# Mutating a minibinder against a glucose-subfamily PTS IIA component

Our target is the PTS system, glucose subfamily, IIA component from Mycobacteriales.

Target sequence: MFGHKKTQLIAPVSGQIIPLSEVPDPTFAQGTVGYGFGVKTSGESVVSPVEGEIIMMFRTAHAFTVRTDSGVEVLVHVGIDTGKLDGEGFEAIAVRGDKVEAGAPVVRLNNLADLEAKVPSMITVVVVTNAKKVEPGELHLDASFGDPVLELK

Starting minibinder: QKESEMKELVEQAKKLVKLFEENEKLSKPDLEEARKLYDQLIKLINQTPEPSKNAERALLYVIILRNLIHQ

Computed backbone of the complex, before any changes:
Amino acid sequence: MFGHKKTQLIAPVSGQIIPLSEVPDPTFAQGTVGYGFGVKTSGESVVSPVEGEIIMMFRTAHAFTVRTDSGVEVLVHVGIDTGKLDGEGFEAIAVRGDKVEAGAPVVRLNNLADLEAKVPSMITVVVVTNAKKVEPGELHLDASFGDPVLELK
Amino acid sequence: QKESEMKELVEQAKKLVKLFEENEKLSKPDLEEARKLYDQLIKLINQTPEPSKNAERALLYVIILRNLIHQ
């Protein structure tokens, strides 16, 4: 209870949690962007994995970054190569500058099955981009939507 | 065109990232080059409103370079 400032990343979308190394994009899978996890997306509501401020919302709404009060930055990238869809099938619920709680809606997908037909994967990637600021803790591959997946130390 | 320039700058950034990963540090000249690439990519992204795979890659490498430059 007094540890609420301890940062935990929740699952931002419904689906099975996978190790980052299994994401079908080498830049993410090899940890070049940072450490984190993937989600085999099965829902259409994408929420913030952490409490903070949205400091980046891609024009196409397929990815966003949230920065915590302590300065940890977390990128959520919905799908692989989804930026080239020019925003088709993505709706930004939140915008740059918005303060969000963990679990707050940020992006809505409109027809996941249609999106899956147009890109290599709809796996959602969640990465801590300033990885040297904080170390990863335990990863919970059995977490469900909205549950803690990755503890940050 | 700006798309091919973004791709070229990203390829240069990848080389610096590889050097960092192999050595766990960058030399002073390579760190200065990383700062130049960061600035160049930011400017190019701001000049290119069209979404594309190259613009997405460029934004990812802006994030990577920033982390490299600062630690």

The structures and effects we discuss are computed predictions, and none has been verified by measurement.

## 1. Glu56Leu

Each mutant is compared with the reference, our best design so far, which for now is the starting sequence. We begin with Glu56Leu, in the binder's third helix. The glutamate rests against target His62 and His77 and hydrogen-bonds to both, and to the backbone of Gly83.

With Glu56Leu, predicted binding weakens, and the model cannot place the binder reliably. Leucine's side chain makes no hydrogen bonds, so it probably leaves those polar partners unsatisfied.

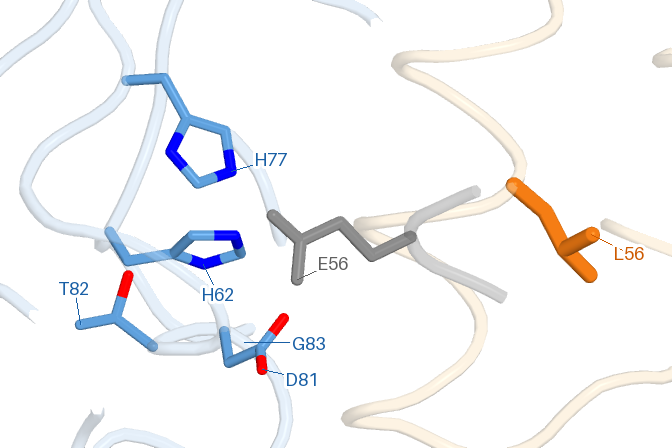
Glu56Leu, laid onto the reference pose near target His62, His77 and Gly83, with the old side chain gray, the new one orange and target residues blue. In every panel, a dashed line is a polar contact in that particular model; the description keeps to bonds found in a majority of the models.

## 2. Arg57Tyr, Ile64Leu and Arg66Val

All three mutations fall in helix 3. Arg57 forms salt bridges with target Asp25 and Asp81, Ile64 leans on target Thr32 and Val33, and Arg66 pairs with target Glu73.

Note that this combination is expected to weaken the complex. No dependable pose emerges. Removing two positive charges that face acidic residues is a plausible cause, though we cannot separate the three mutations.

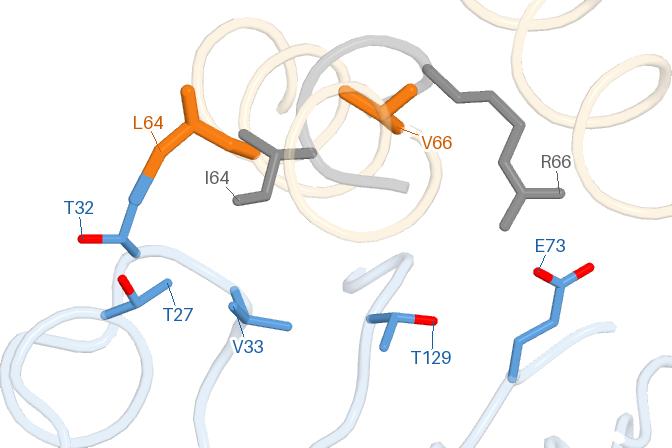
Ile64Leu and Arg66Val, with target Thr32, Val33 and Glu73.

## 3. Glu56Val

We return to Glu56 and its hydrogen bonds with the target's histidines and Gly83, this time trying valine.

Swap in Glu56Val and the design ends up a weaker predicted binder, with its position on the target uncertain. Two hydrophobic side chains of different size now give the same result, suggesting that the carboxylate is what counts.

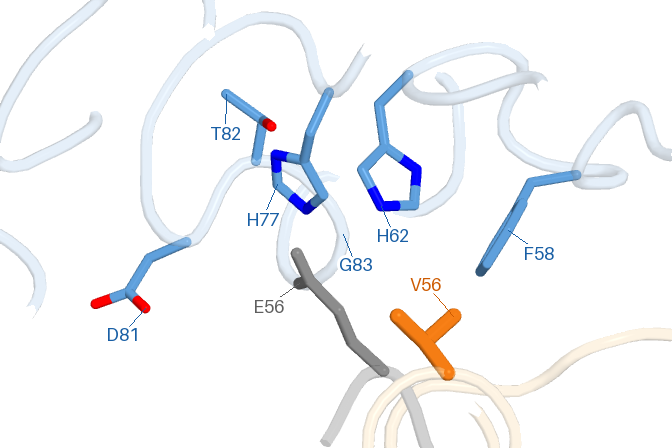
Glu56Val beside target His62, His77 and Gly83.

## 4. Glu50Lys, Pro51Met and Asn67His

In the loop before helix 3, Glu50 grazes target Arg59, and Pro51 sits against target Asp86. Near the helix's far end, Asn67 hydrogen-bonds to the backbone of target Thr129 and touches Asn130.

The prediction classes this mutant as affinity-enhancing, and it becomes the reference. Lys50 reaches target Asp86. Met51 spreads over target Arg59, Thr60 and Gly83, while its backbone hydrogen-bonds to Asp86. His67 hydrogen-bonds to target Glu73 and Thr129 and still touches Asn130. Binder Phe20 also settles against target Lys132. Better charge matching and broader contact may both contribute.

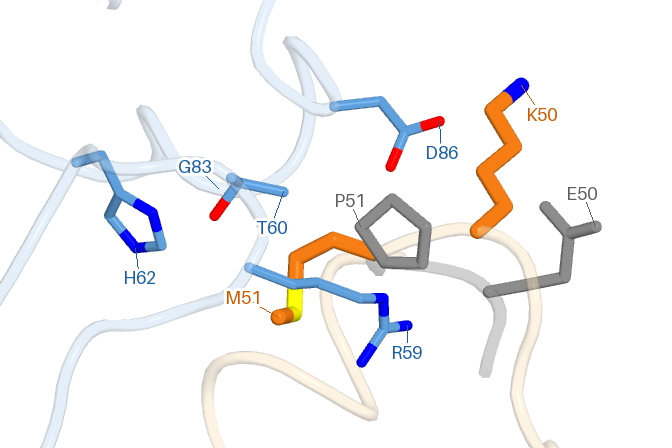
Pro51Met and Glu50Lys, with target Arg59, Thr60, Gly83 and Asp86.

## 5. Leu60His

Let's talk about Leu60His. The leucine, midway along helix 3, lies against target Phe28.

The mutation is predicted to hurt binding badly, and the model finds no convincing arrangement for the complex. A polar imidazole is probably costly to bury against this hydrophobic surface.

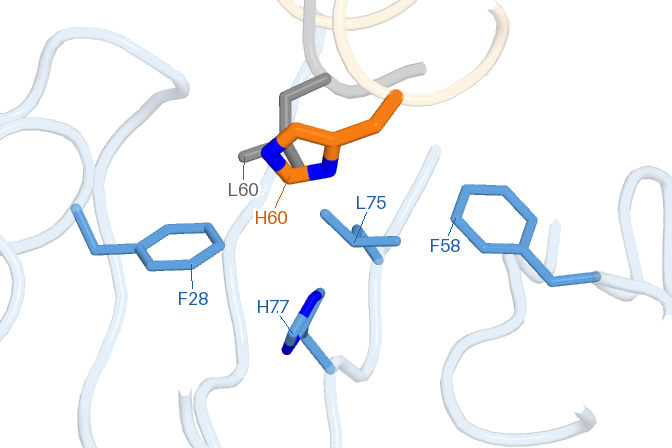
Leu60His near target Phe28, Phe58, Leu75 and His77.

## 6. Leu60Ile

Now the same leucine, still against target Phe28, becomes its isomer.

With Leu60Ile, predicted binding improves, and we have a new reference. The isoleucine only brushes target Thr27, Phe28, Val33, Leu75 and His77. Its branching may suit this hydrophobic site better, but such light contacts do not clearly explain the gain.

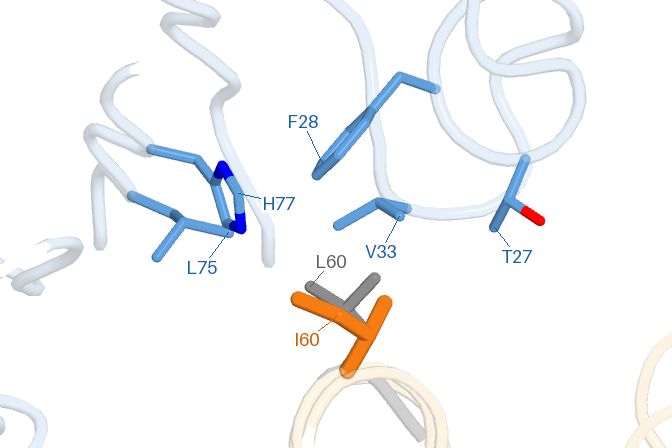
Leu60Ile among target Thr27, Phe28, Val33, Leu75 and His77.

## 7. Glu24Pro and Tyr61Phe

Glu24, in the loop after helix 1, has a glancing contact with target Lys132. Tyr61, in helix 3, skims target Thr27 and Thr32.

This pair is expected to strengthen the complex, so we carry both forward. Phe61 sits firmly against the two threonines. Pro24 remains marginal, but binder Phe20 and Asn23 gain backbone hydrogen bonds to target Lys132, and Ile60 settles onto target Val33. In exchange, Met51 stops pressing on target Asp86, and Ile63 on target Leu75. Proline may steady the loop, while losing the hydroxyl may let the ring sit closer.

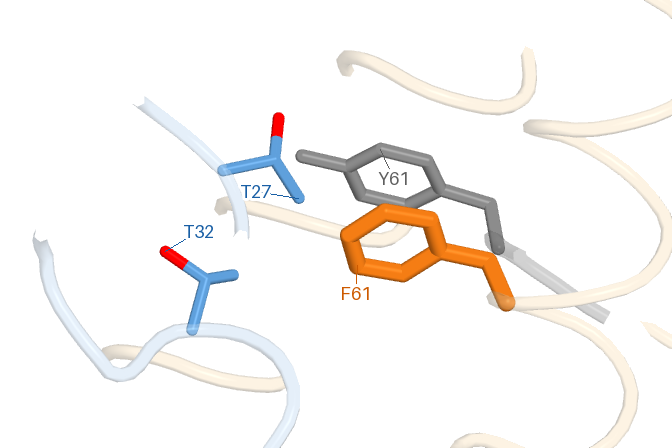
Tyr61Phe beside target Thr27 and Thr32.

## 8. Phe61Tyr and Arg66Ile

Here we restore the hydroxyl to Phe61, which rests on target Thr27 and Thr32, and replace Arg66, the salt-bridge partner of target Glu73.

Swap these in and the design ends up a far weaker predicted binder, with no trustworthy pose. Earlier references bind in the model with Tyr61, which makes the lost salt bridge the stronger suspect, though both mutations could contribute.

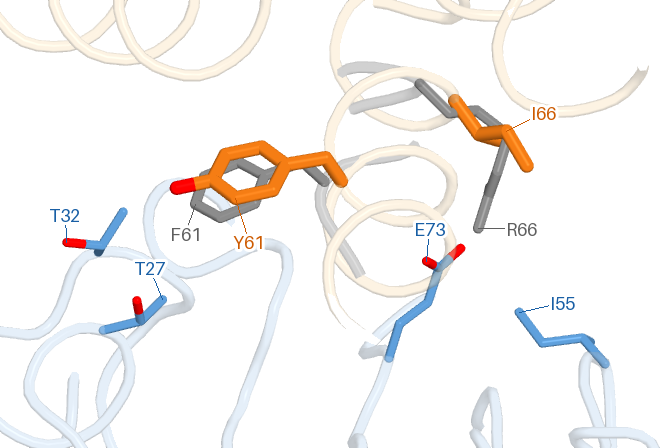
Phe61Tyr and Arg66Ile, with target Thr27, Thr32 and Glu73.

## 9. Glu56Met, Arg57His and Arg66Val

This mutant changes three charged residues in helix 3. Glu56 hydrogen-bonds to target His62, His77 and Gly83, Arg57 pairs with target Asp25, and Arg66 with target Glu73.

Its predicted classification is strongly affinity-reducing. The model cannot settle on a binding mode. Methionine cannot replace the carboxylate, histidine is shorter than arginine and mostly neutral, and valine has no charge, so the losses probably compound.

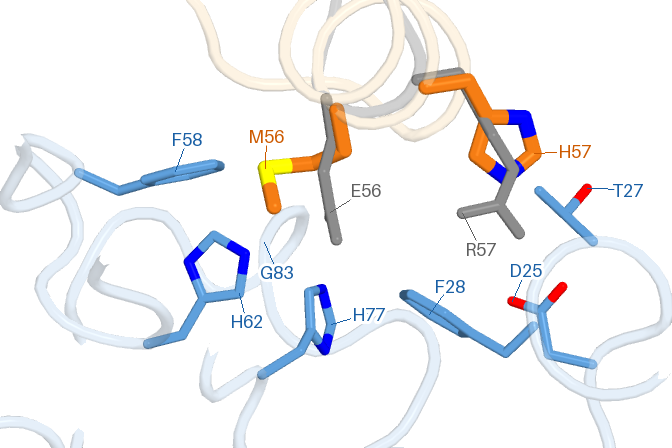
Glu56Met and Arg57His, laid onto the reference pose near target Asp25, His62, His77 and Gly83.

## 10. Glu21Arg and Phe61Leu

Let's consider Glu21Arg together with Phe61Leu. Glu21, in helix 1, only just reaches target Gly31, Thr32 and Lys132, while Phe61 covers target Thr27 and Thr32.

The pair leaves predicted binding about the same, and the reference stands. Arg21 hydrogen-bonds to the backbone of target Thr32, Val33 and Thr129, but Leu61 keeps only a faint contact with Thr32. Binder Phe20 and Asn23 lose their hydrogen bonds to target Lys132, and Ile63 eases off target Phe58. Gains and losses may cancel.

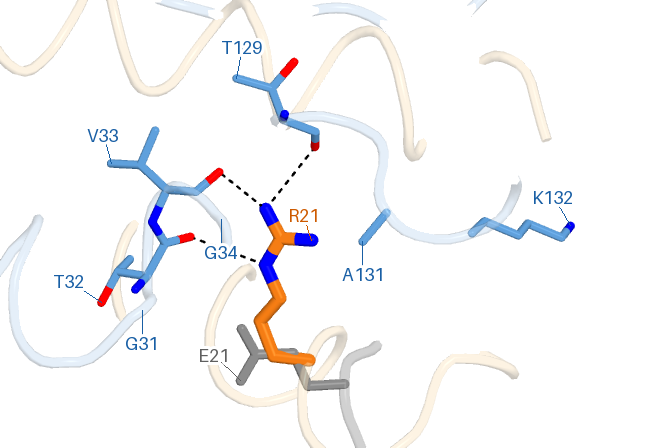
Glu21Arg near target Thr32, Val33 and Thr129.

## 11. Phe20Tyr, Arg57Lys and Phe61Tyr

Each mutation here is chemically conservative. Phe20 lies against target Lys132 and makes a backbone hydrogen bond with it, Arg57 pairs with target Asp25, and Phe61 rests on target Thr27 and Thr32.

With these three, predicted binding weakens sharply. Tyr20 still touches Lys132, but the hydrogen bonds from positions 20 and 23 vanish. Lys57 finds no lasting partner, Tyr61 merely grazes Thr32, and binder Ile64 loses target Thr129. Positive charge alone seems insufficient to keep the Asp25 bridge, although we cannot apportion the damage.

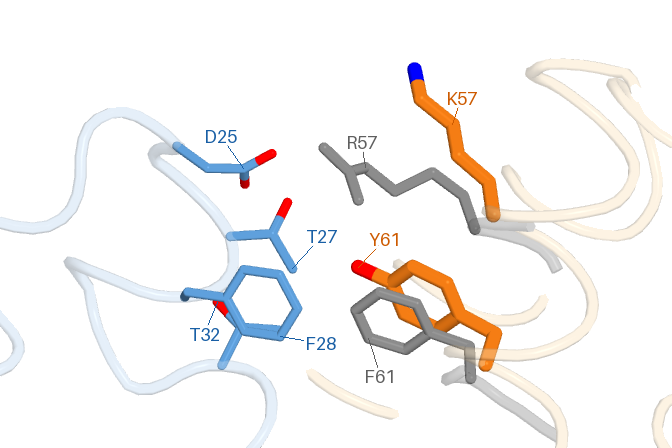
Phe61Tyr and Arg57Lys, with target Asp25, Thr27 and Thr32.

## 12. His67Asn

Next we return position 67 to its starting residue. His67 hydrogen-bonds to target Glu73 and Thr129 and lies against both, as well as Asn130.

Note that His67Asn is expected to weaken the complex greatly. Asparagine keeps Thr129 and Asn130 but misses Glu73. Binder Phe20 and Asn23 also lose their bonds to target Lys132, and Ile64 loses Thr129. This single mutation isolates the histidine's value, which probably comes from spanning Glu73 and Thr129 at once.

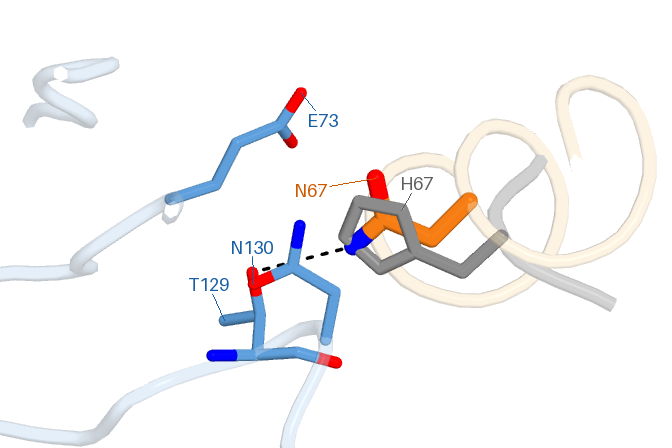
His67Asn beside target Glu73, Thr129 and Asn130.

## 13. Val17Thr and Ile64Val

Val17, in helix 1, touches target Thr32. Ile64, in helix 3, touches target Val33 and Thr129.

Swap in Val17Thr and Ile64Val and the design ends up a stronger predicted binder, our new reference. Thr17 keeps Thr32, Val64 keeps only Val33, and binder Lys14 now meets Thr32 too. A smaller residue at 64 might let the helices sit more comfortably, but the contacts offer no clear explanation.

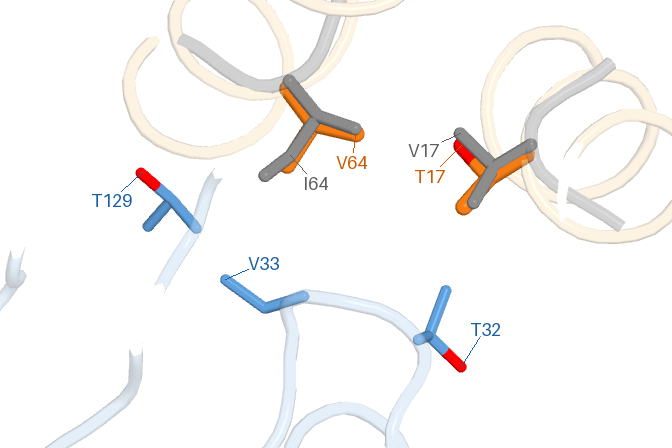
Ile64Val and Val17Thr, with target Thr32, Val33 and Thr129.

## 14. Glu21Gln

Glu21 makes only light contact with target Gly31 and Thr32. Now we exchange its carboxylate for an amide.

The model classes Glu21Gln as affinity-enhancing, and it joins the reference. Glutamine hydrogen-bonds to the backbone of both residues. Like the arginine we saw here, it can donate hydrogen bonds to backbone carbonyls, which a charged glutamate cannot, and that likely explains the gain. The improvement comes despite binder Arg66 now lying near the like-charged target Arg67.

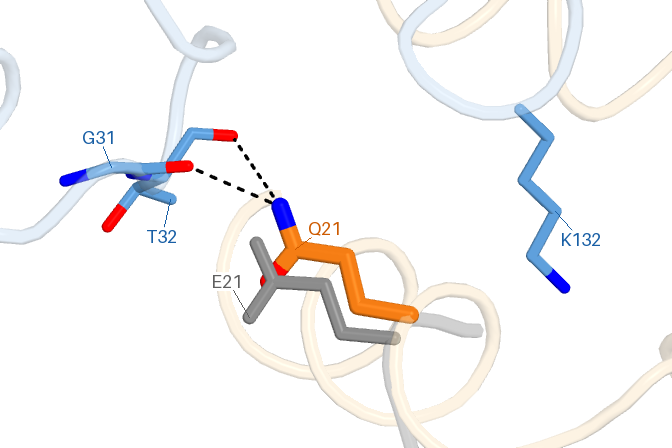
Glu21Gln beside target Gly31, Thr32 and Lys132.

## 15. Lys18Gln

Let's talk about Lys18Gln, also in helix 1. The lysine just brushes target Gln30 and Thr32.

This mutation hurts predicted binding. Glutamine keeps the same faint contacts, but binder Lys14 loses a hydrogen bond to target Thr27, and Phe20 and Asn23 lose theirs to target Lys132. The effect looks indirect, perhaps a small shift of helix 1.

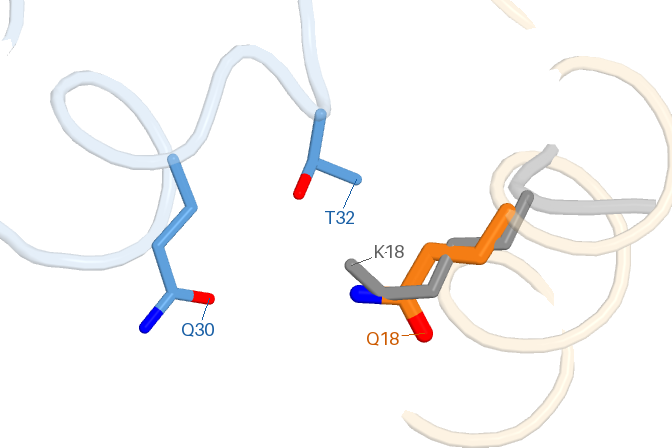
Lys18Gln near target Gln30 and Thr32.

## 16. Lys50Arg

Back in the loop before helix 3, Lys50 now sits at the fringe of target Arg59 and Asp86.

With Lys50Arg, predicted binding holds roughly steady, so we keep lysine. Arginine lies against Asp86 and forms a salt bridge with it. Why no gain? The site may be exposed enough that water competes for both charges.

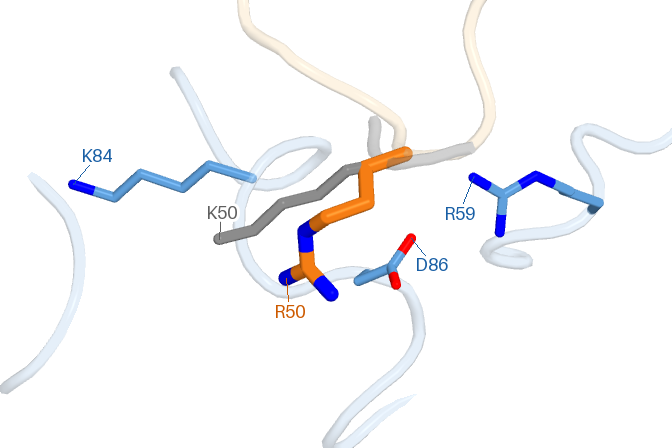
Lys50Arg with target Arg59, Lys84 and Asp86.

## 17. Lys18Thr

We revisit Lys18, with its slight hold on target Gln30 and Thr32, and try a short, branched side chain.

Lys18Thr is expected to weaken the complex. Threonine grazes only Thr32, and binder Lys14 again loses its hydrogen bond to target Thr27. That shared loss suggests Lys18 helps position its neighbor.

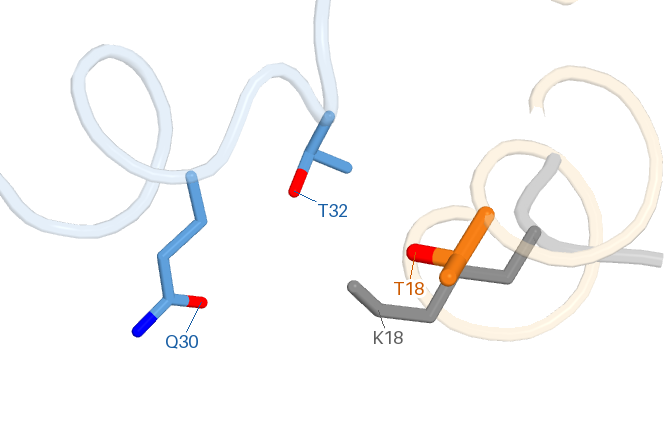
Lys18Thr near target Gln30 and Thr32.

## 18. Lys18Gln and Asp39Ser

This mutant combines Lys18Gln, at the edge of target Gln30 and Thr32, with a mutation in helix 2, where Asp39 has no persistent target contact.

Swap in both and the design ends up a weaker predicted binder. Ser39 also stays clear of the target, Gln18 keeps its faint contacts, and the same hydrogen bonds disappear as with Lys18Gln alone. Position 18 is probably enough to account for this.

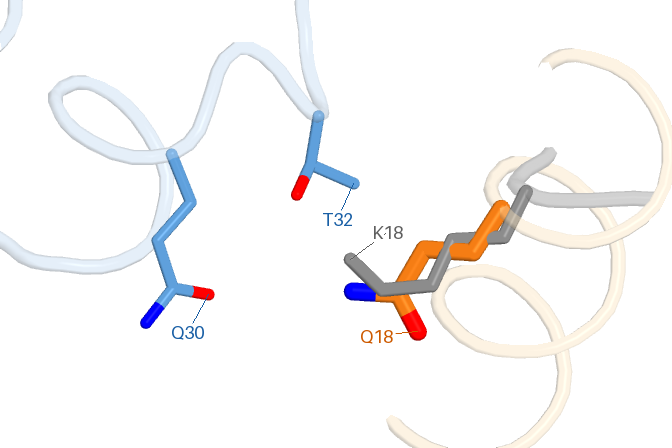
Lys18Gln with target Gln30 and Thr32.

## 19. Pro24Thr, Lys53Glu and Ile60Ala

Pro24 now makes a backbone hydrogen bond with target Lys132. In helix 3, Lys53 forms a salt bridge with target Asp81, and Ile60 rests on target Val33.

We can class this mutant as strongly affinity-reducing in the prediction. It has no reliable pose. Glu53 would face a like charge, Ala60 would leave a hydrophobic gap, and Thr24 might loosen the loop. Any of these could be responsible.

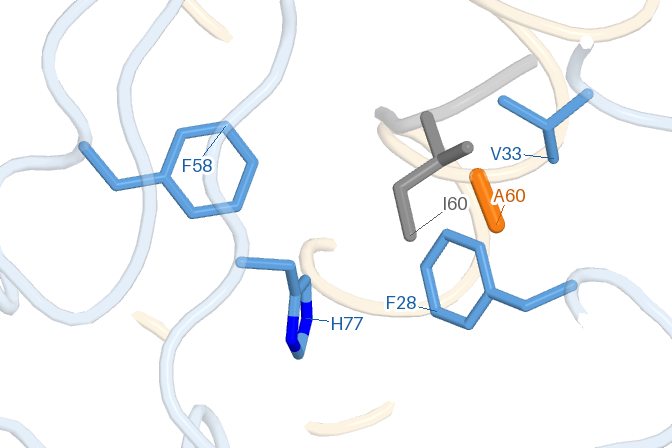
Ile60Ala among target Phe28, Val33, Phe58 and His77.

## What the target wants from a binder

Our best design is mutant 14, predicted to bind far better than the start, with a confidently modelled interface. It carries Val17Thr, Glu21Gln, Glu24Pro, Glu50Lys, Pro51Met, Leu60Ile, Tyr61Phe, Ile64Val and Asn67His.

Final sequence: QKESEMKELVEQAKKLTKLFQENPKLSKPDLEEARKLYDQLIKLINQTPKMSKNAERALIFVIVLRHLIHQ

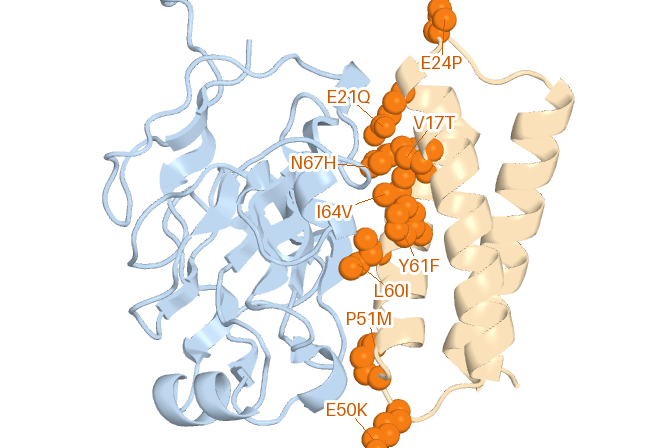
The final complex, with the target pale blue, the binder pale orange and side chains that differ from the start as orange spheres.

The predictions favor a binder whose third helix carries most of the interface. Its hydrophobic face uses Leu59, Ile60, Phe61, Ile63 and Val64 to cover target Thr27, Thr32, Val33, Met56, Phe58 and Thr129. On either side sit specific polar residues: Glu56 for target His62 and His77, and His67 for target Glu73 and Thr129. Positive charges at Lys53, Arg57 and Arg66 meet target Asp81, Asp25 and Glu73, though our evidence for these comes only from combined mutations.

Helix 1 and the loops extend that surface. The predictions favor a hydrogen-bond donor such as glutamine at 21 for the backbone of target Gly31 and Thr32, lysine at 18, and the backbone contacts that Phe20, Asn23 and Pro24 make with target Lys132. Met51 covers target Arg59, Thr60 and Gly83, and position 50 accepts lysine or arginine.

They argue against hydrophobic residues at 56, histidine at 60, asparagine at 67, glutamine or threonine at 18, and combinations that remove the salt bridges of helix 3.